# Changing a minibinder against amidotransferase subunit B

The target comes from subunit B of the bacterial aspartyl/glutamyl-tRNA(Asn/Gln) amidotransferase. The site is a largely helical surface, where a leucine-rich patch is bordered by asparagines, charged residues and a loop.

Target sequence: MAAKTSSNWILTELLAVLNTKNLAIESSPVPPESFARLLRLIEDGTLSGKMAKDVLGMMFDTGKDAETIVKEKGLVQVSDTSLIEKAVEKAIAANPRAVEEFKAGKQKALGAIVGFVMKETQGKANPQLTNEILRRKLG

Starting binder, 87 residues: SLEGLNRLSRLENLFNLTKGYVKAIKEEGLPMTKERKEALIKNYRIIIKRINEVVEKYKDDEFAKEIEKFAKDLKKEIRKEIKKLEQ

Computed backbone of the complex, before any changes:
Amino acid sequence: MAAKTSSNWILTELLAVLNTKNLAIESSPVPPESFARLLRLIEDGTLSGKMAKDVLGMMFDTGKDAETIVKEKGLVQVSDTSLIEKAVEKAIAANPRAVEEFKAGKQKALGAIVGFVMKETQGKANPQLTNEILRRKLG
Amino acid sequence: SLEGLNRLSRLENLFNLTKGYVKAIKEEGLPMTKERKEALIKNYRIIIKRINEVVEKYKDDEFAKEIEKFAKDLKKEIRKEIKKLEQ
């Protein structure tokens, strides 16, 4: 399923919510401009479709725009592969014992290396992408 | 009573809000894809259906004539917007 299709589906969900809630129509909690900015964040890959659905729900609950919610909740997906690769390189260099243990078959040693990456990226790195990069580099 | 006219006014607000989403998507530089057009057209048609339901519910109301005129004018505007999206 393409990212473009996920972005289109969120509009359908918005319109369904507006119609289903038998609106207090005097004001939408999700202004058009805020919704369009949410769509752009999906289109440019800043948010996954799942993250965007959560943000839309919070926009309805709080009246805040998408970028404010993303900033406050730290929802920005770190998807820049080069940024994560740099953190992985640092993690490998800083944890030679864990690297040796993982190469010897001790799967839980990978957790220490992933933990370093998460700390280096202030908890924002995508753990699944981090695992993929680590396995590629070490296995 | 004013209930019929109030319900049509709320449907007009929903129509105007839907127009706002169309405008904002375009101003953000996002494509008006087939899927987006279909979702928006479906929403407009739901609004038309609800307008028709108000006209029927309040057909014997003291303001039935005003309700019919409001509904006719509003549906005309909504159909114009549907036509724009179908292009």

The binder meets this surface with helix 1, helix 2 and the loop between them. All structures and effects on binding described here come from computer prediction, not from experiment. Each design is built on the best one so far, the baseline, and compared with it.

## 1. E28D and R50A

In silico, affinity with E28D and R50A declines sharply from the baseline. Originally, E28 on binder helix 1 forms a salt bridge with target R40, and R50 on helix 2 hydrogen-bonds to the backbone of target N19. The variant cannot be placed reliably, and the two changes cannot be judged separately.

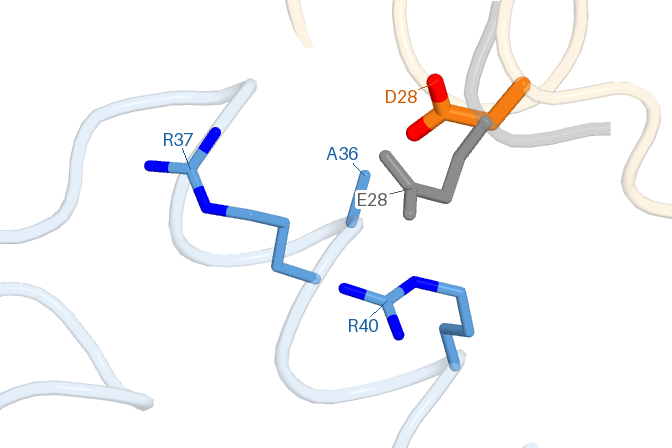
E28D overlaid on the earlier pose, with the old side chain gray, the new one orange and target A36, R37 and R40 blue. Only one of the repeated predictions is pictured each time, with dashes for its possible hydrogen bonds; some don't hold up in repeat predictions, and the text doesn't count them.

## 2. E28R

Comparing E28R with the baseline, predicted binding heavily favors the baseline. Again no dependable arrangement emerges. The change puts a positive charge where glutamate sat against target R37 and R40, so repulsion probably replaces attraction.

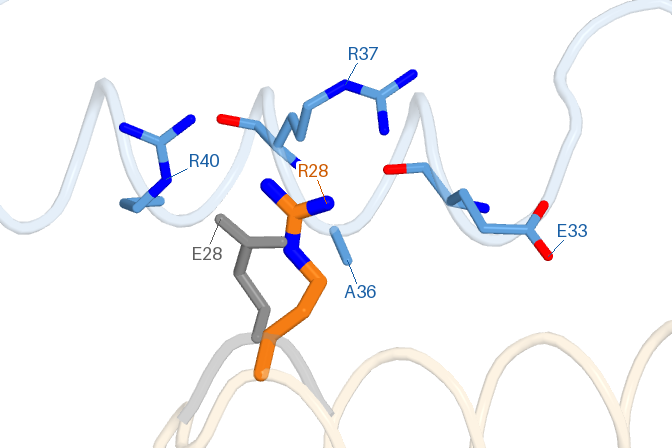
E28R overlaid on the earlier pose, near target E33, A36, R37 and R40.

## 3. R7K and L40F

Once R7K and L40F are introduced, the modelled interaction strengthens, and both are carried forward. Position 7 on binder helix 1 makes no consistent contact either way. On helix 2, phenylalanine lies against target L11 and L15 as leucine did. The larger ring may cover them better, though this pairing cannot establish that.

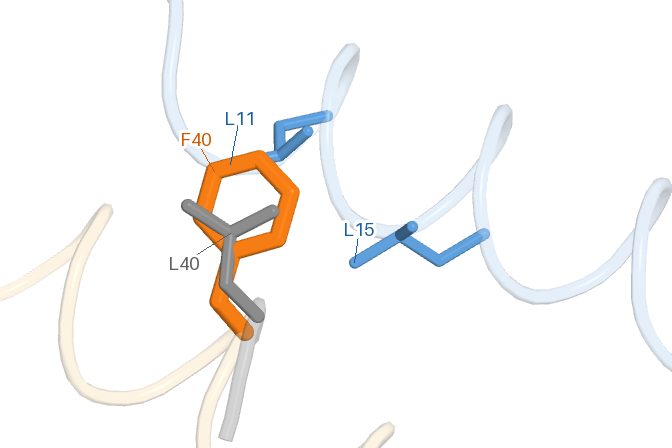
L40F beside target L11 and L15.

## 4. E28K

With E28K, binding drops steeply, according to the model. Lysine keeps the contact with target A36 and the backbone hydrogen bond to target R40, but loses the salt bridge and brings like charge near target R37. As with arginine, charge is the likely trouble.

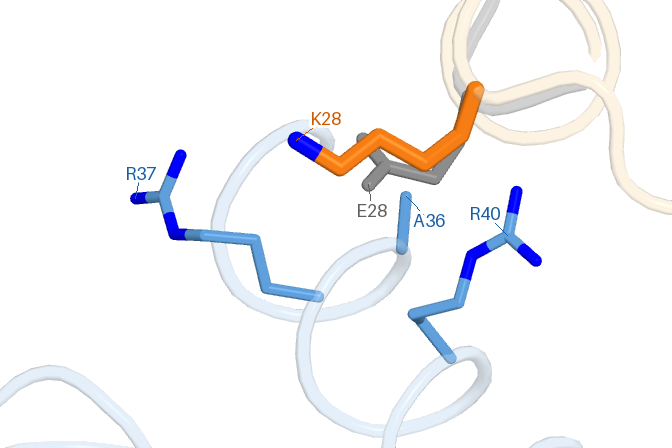
E28K beside target A36, R37 and R40.

## 5. L14M and R50W

In the L14M and R50W variant, predicted recognition is poorer than in the baseline. L14 on binder helix 1 rests against target L18 and N19, whereas methionine only grazes target L18, N22 and L23. Tryptophan still touches target N19 but lacks arginine's hydrogen bond to its backbone. Either loss could be responsible.

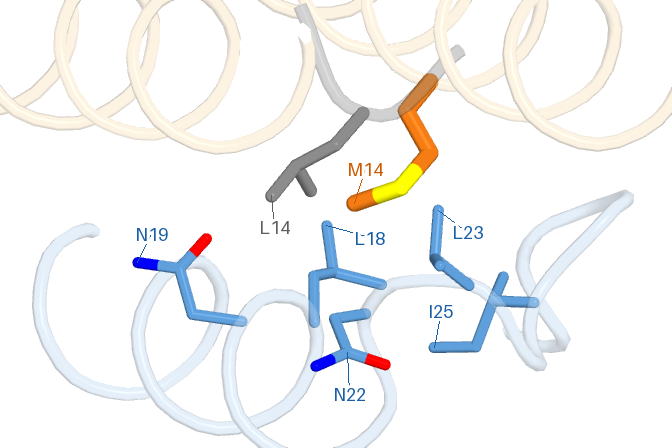
L14M among target L18, N19, N22, L23 and I25.

## 6. N43A

The computed affinity of N43A is about on par with the baseline, which stays as it is. Alanine on binder helix 2 touches target L15 just as asparagine does, suggesting that the amide adds little in this background.

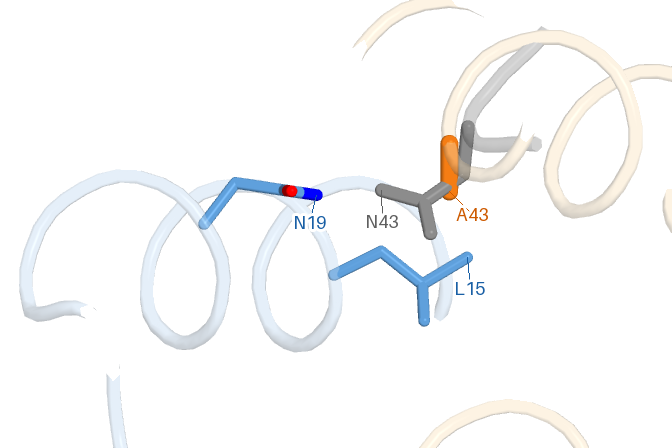
N43A beside target L15 and N19.

## 7. G29Y

Between G29Y and the baseline, the predicted advantage goes to the baseline. Both residues merely brush target R40 from the binder's loop, but neighboring E28 now loses its salt bridge and its packing against target R37 and R40. Glycine may permit a backbone turn that positions the glutamate.

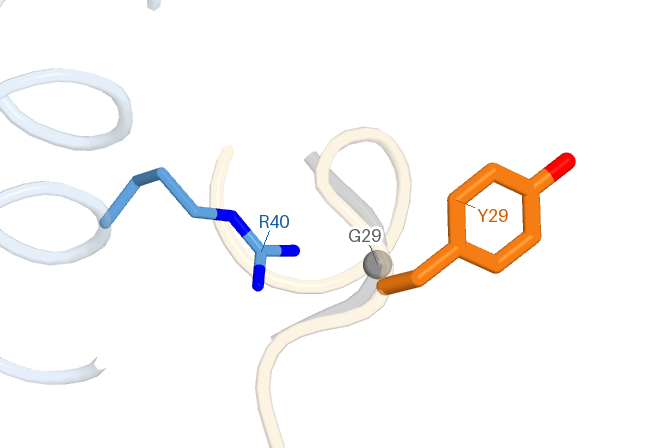
G29Y near target R40.

## 8. E35L and F40L

Once E35L and F40L enter helix 2, the modelled interaction weakens. Binder position 35 still touches target N8, and position 40 still meets target L11 and L15. These unchanged partners neither explain the decline nor show which change causes it.

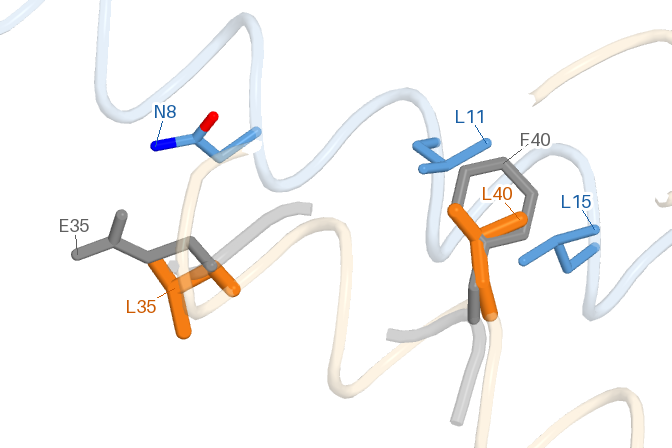
F40L and E35L beside target N8, L11 and L15.

## 9. L17V

With L17V, predicted binding drops. Leucine reaches from binder helix 1 to target L18, S28 and P32, while valine only skims the latter two. It is probably too short for this gap, and its branching near the backbone also suits a helix less well.

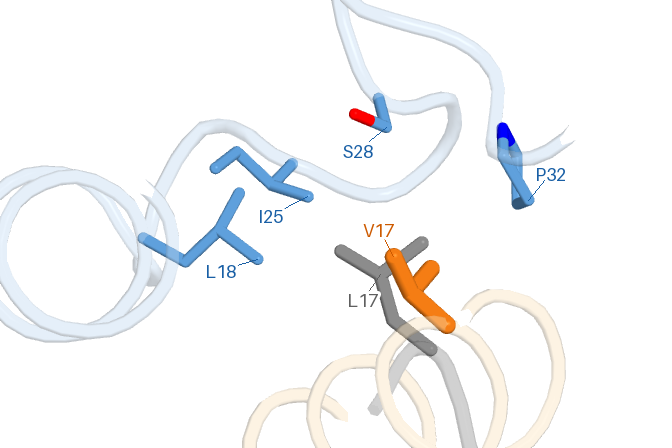
L17V among target L18, I25, S28 and P32.

## 10. N43Q

In the N43Q variant, computed recognition improves, making this the new baseline. Glutamine keeps the contact with target L15 and hydrogen-bonds to target N19, as asparagine did in the starting design but no longer does in the outgoing baseline. The extra methylene plausibly brings the amide within easier reach.

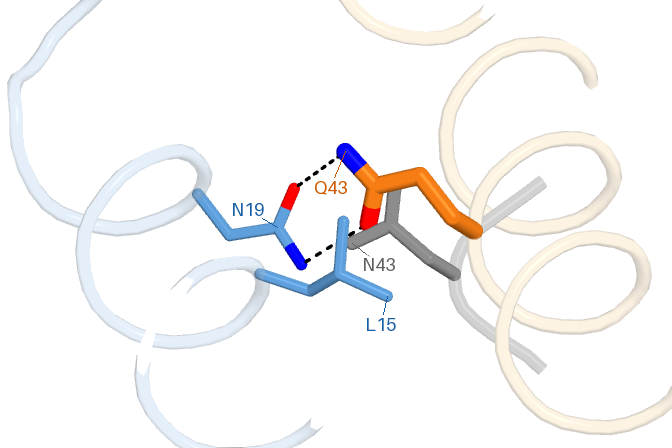
N43Q beside target L15 and N19.

## 11. R50K

In silico, R50K has about the baseline's affinity, and arginine stays. Lysine makes the same hydrogen bond to the backbone of target N19, so either long, positively charged donor seems adequate.

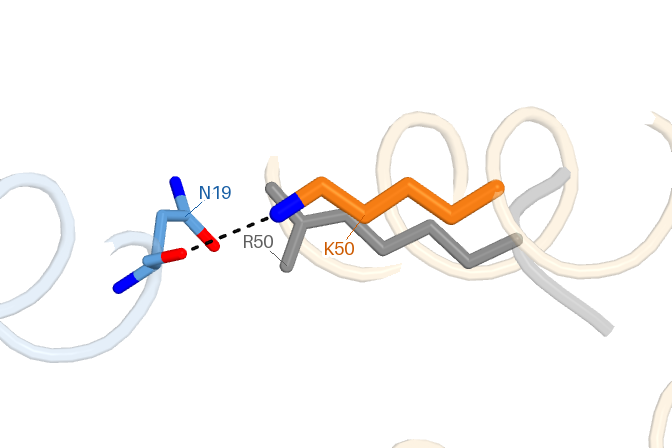
R50K beside target N19.

## 12. R36I

Set against the baseline, R36I has the advantage in predicted binding and is carried forward. Arginine, early in binder helix 2, touches target L11, hydrogen-bonds to target S7 and forms a salt bridge with target E43. Isoleucine gives up the polar links and sits against target N8 and L11.

Those links may barely repay the cost of stripping water from arginine, leaving a compact hydrophobic residue the better fit. Contacts also shift elsewhere: binder N13 and L14 pick up target A24 and L18, while binder E28 and F40 lose target R37 and L15, respectively. The benefit may therefore not be purely local.

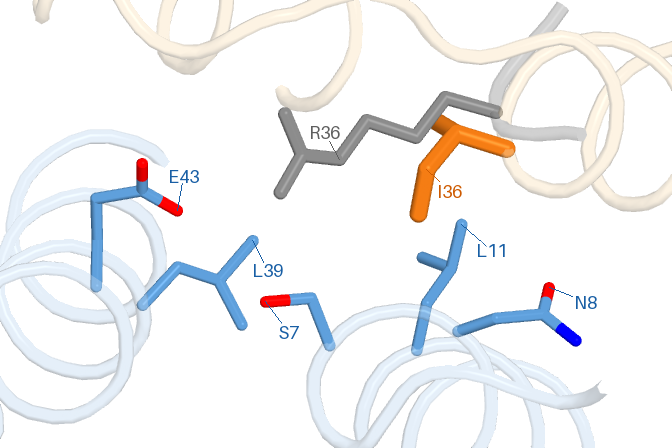
R36I among target S7, N8, L11, L39 and E43.

## 13. Q43T

Once Q43T is introduced, the modelled interaction weakens greatly. Threonine scarcely reaches target L15 and N19, the hydrogen bond disappears, and binder E35 and A39 lose contact with target N8 and L11. Since alanine was tolerated in place of asparagine, shortness may not be the whole explanation; threonine's branching could also disturb how helix 2 sits.

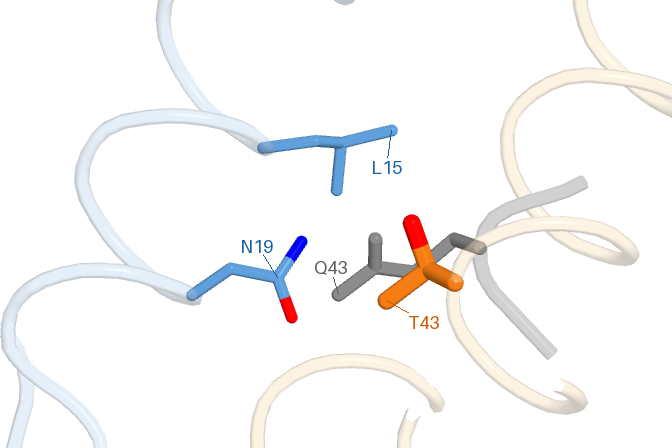
Q43T beside target L15 and N19.

## 14. L17F

With L17F, binding falls in the model. Leucine by now nestles among target L18, L23, I25, S28 and P32, whereas phenylalanine lies against target I25, E26 and S27. The ring appears too bulky for leucine's place, which together with valine's result suggests a narrow size preference.

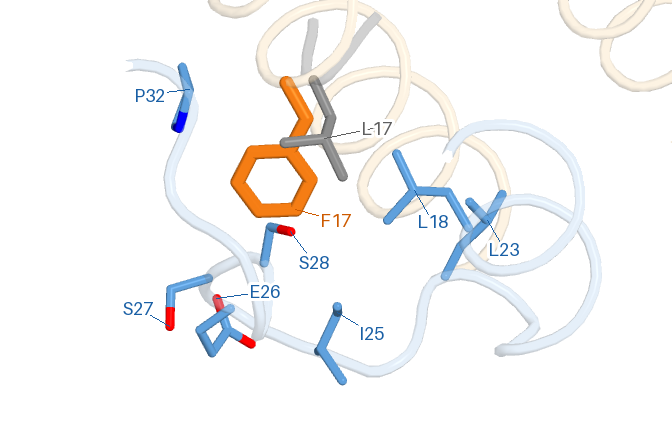
L17F among target L18, L23, I25, E26, S27, S28 and P32.

## 15. L30F

In the L30F variant, recognition is predicted to be poorer than in the baseline. This binder loop residue keeps its contacts with target L39 and E43 but trades target R40 for S7. Leucine may simply fit better beside that arginine, and a new contact between binder I25 and target F35 apparently does not compensate.

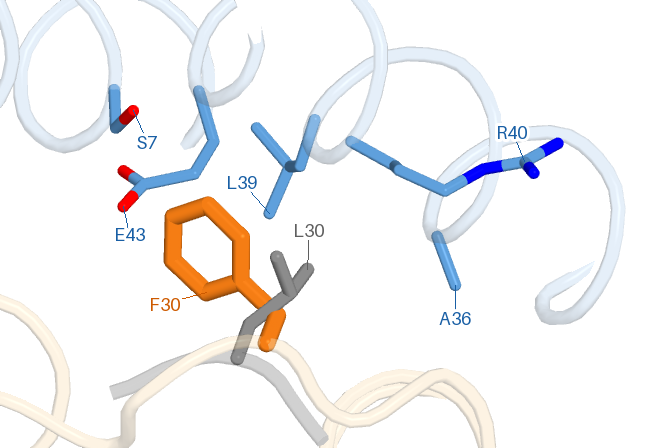
L30F among target S7, A36, L39, R40 and E43.

## 16. Y21A and G29Y

Computed affinity with Y21A and G29Y falls far below the baseline, and no trustworthy complex results. Y21 on binder helix 1 normally lies against target L14, L18, P32 and F35, hydrogen-bonding to target S28 and the backbone of target V30. Alanine has neither ring nor hydroxyl, which probably matters, but G29Y was unfavorable alone and may share the blame.

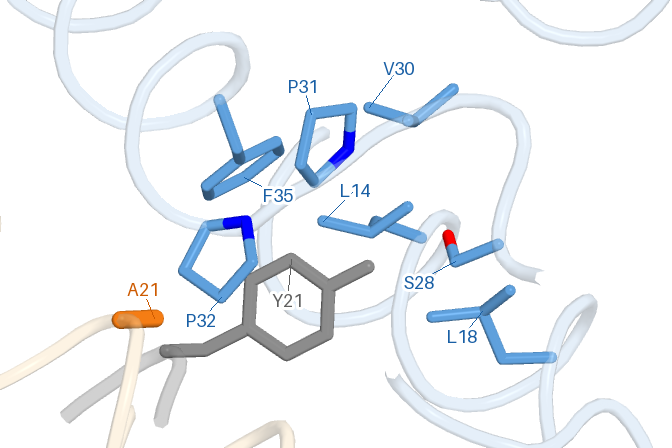
Y21A among target L14, L18, S28, V30, P31, P32 and F35.

## 17. F40L

Comparing F40L with the baseline, predicted binding favors the baseline. Both side chains touch target L11, although binder N13 loses its contact with target A24. This isolated reversal supports a contribution from phenylalanine in design 3, perhaps through its broader hydrophobic surface.

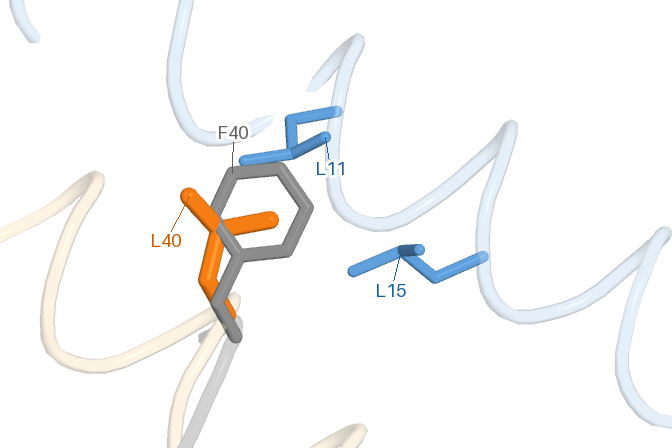
F40L beside target L11 and L15.

## The final design and what the target wants

The best binder is design 12, carrying R7K, R36I, L40F and N43Q. It is predicted to bind far better than the start, with a confidently modelled interface.

Final sequence: SLEGLNKLSRLENLFNLTKGYVKAIKEEGLPMTKEIKEAFIKQYRIIIKRINEVVEKYKDDEFAKEIEKFAKDLKKEIRKEIKKLEQ

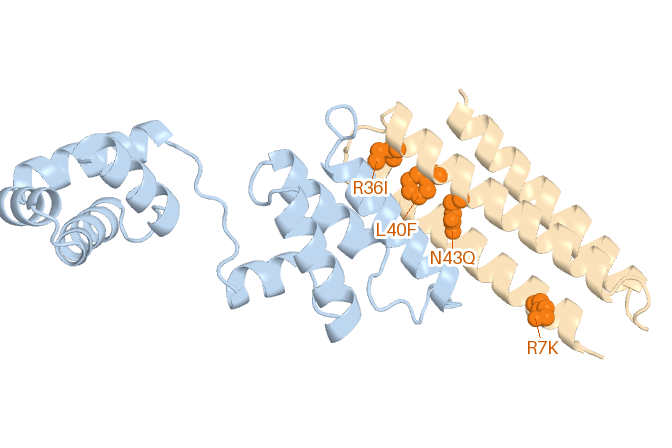
The final complex, with the target pale blue, the binder pale orange and side chains that differ from the start as orange spheres.

On binder helix 1, the predictions favor leucine at 17 over valine or phenylalanine, and glutamate at 28 opposite target R40. Binder Y21 looks like an anchor in the hydrophobic patch, although it is never changed alone. In the binder's loop, they favor glycine at 29 and leucine at 30.

On helix 2, they favor hydrophobic isoleucine at 36 and phenylalanine at 40 around target L11, glutamine at 43 reaching target N19, and arginine or lysine at 50 for that residue's backbone. They argue most strongly against positive charge at binder position 28 and threonine at 43, and also against aromatic bulk at 17, 29 or 30.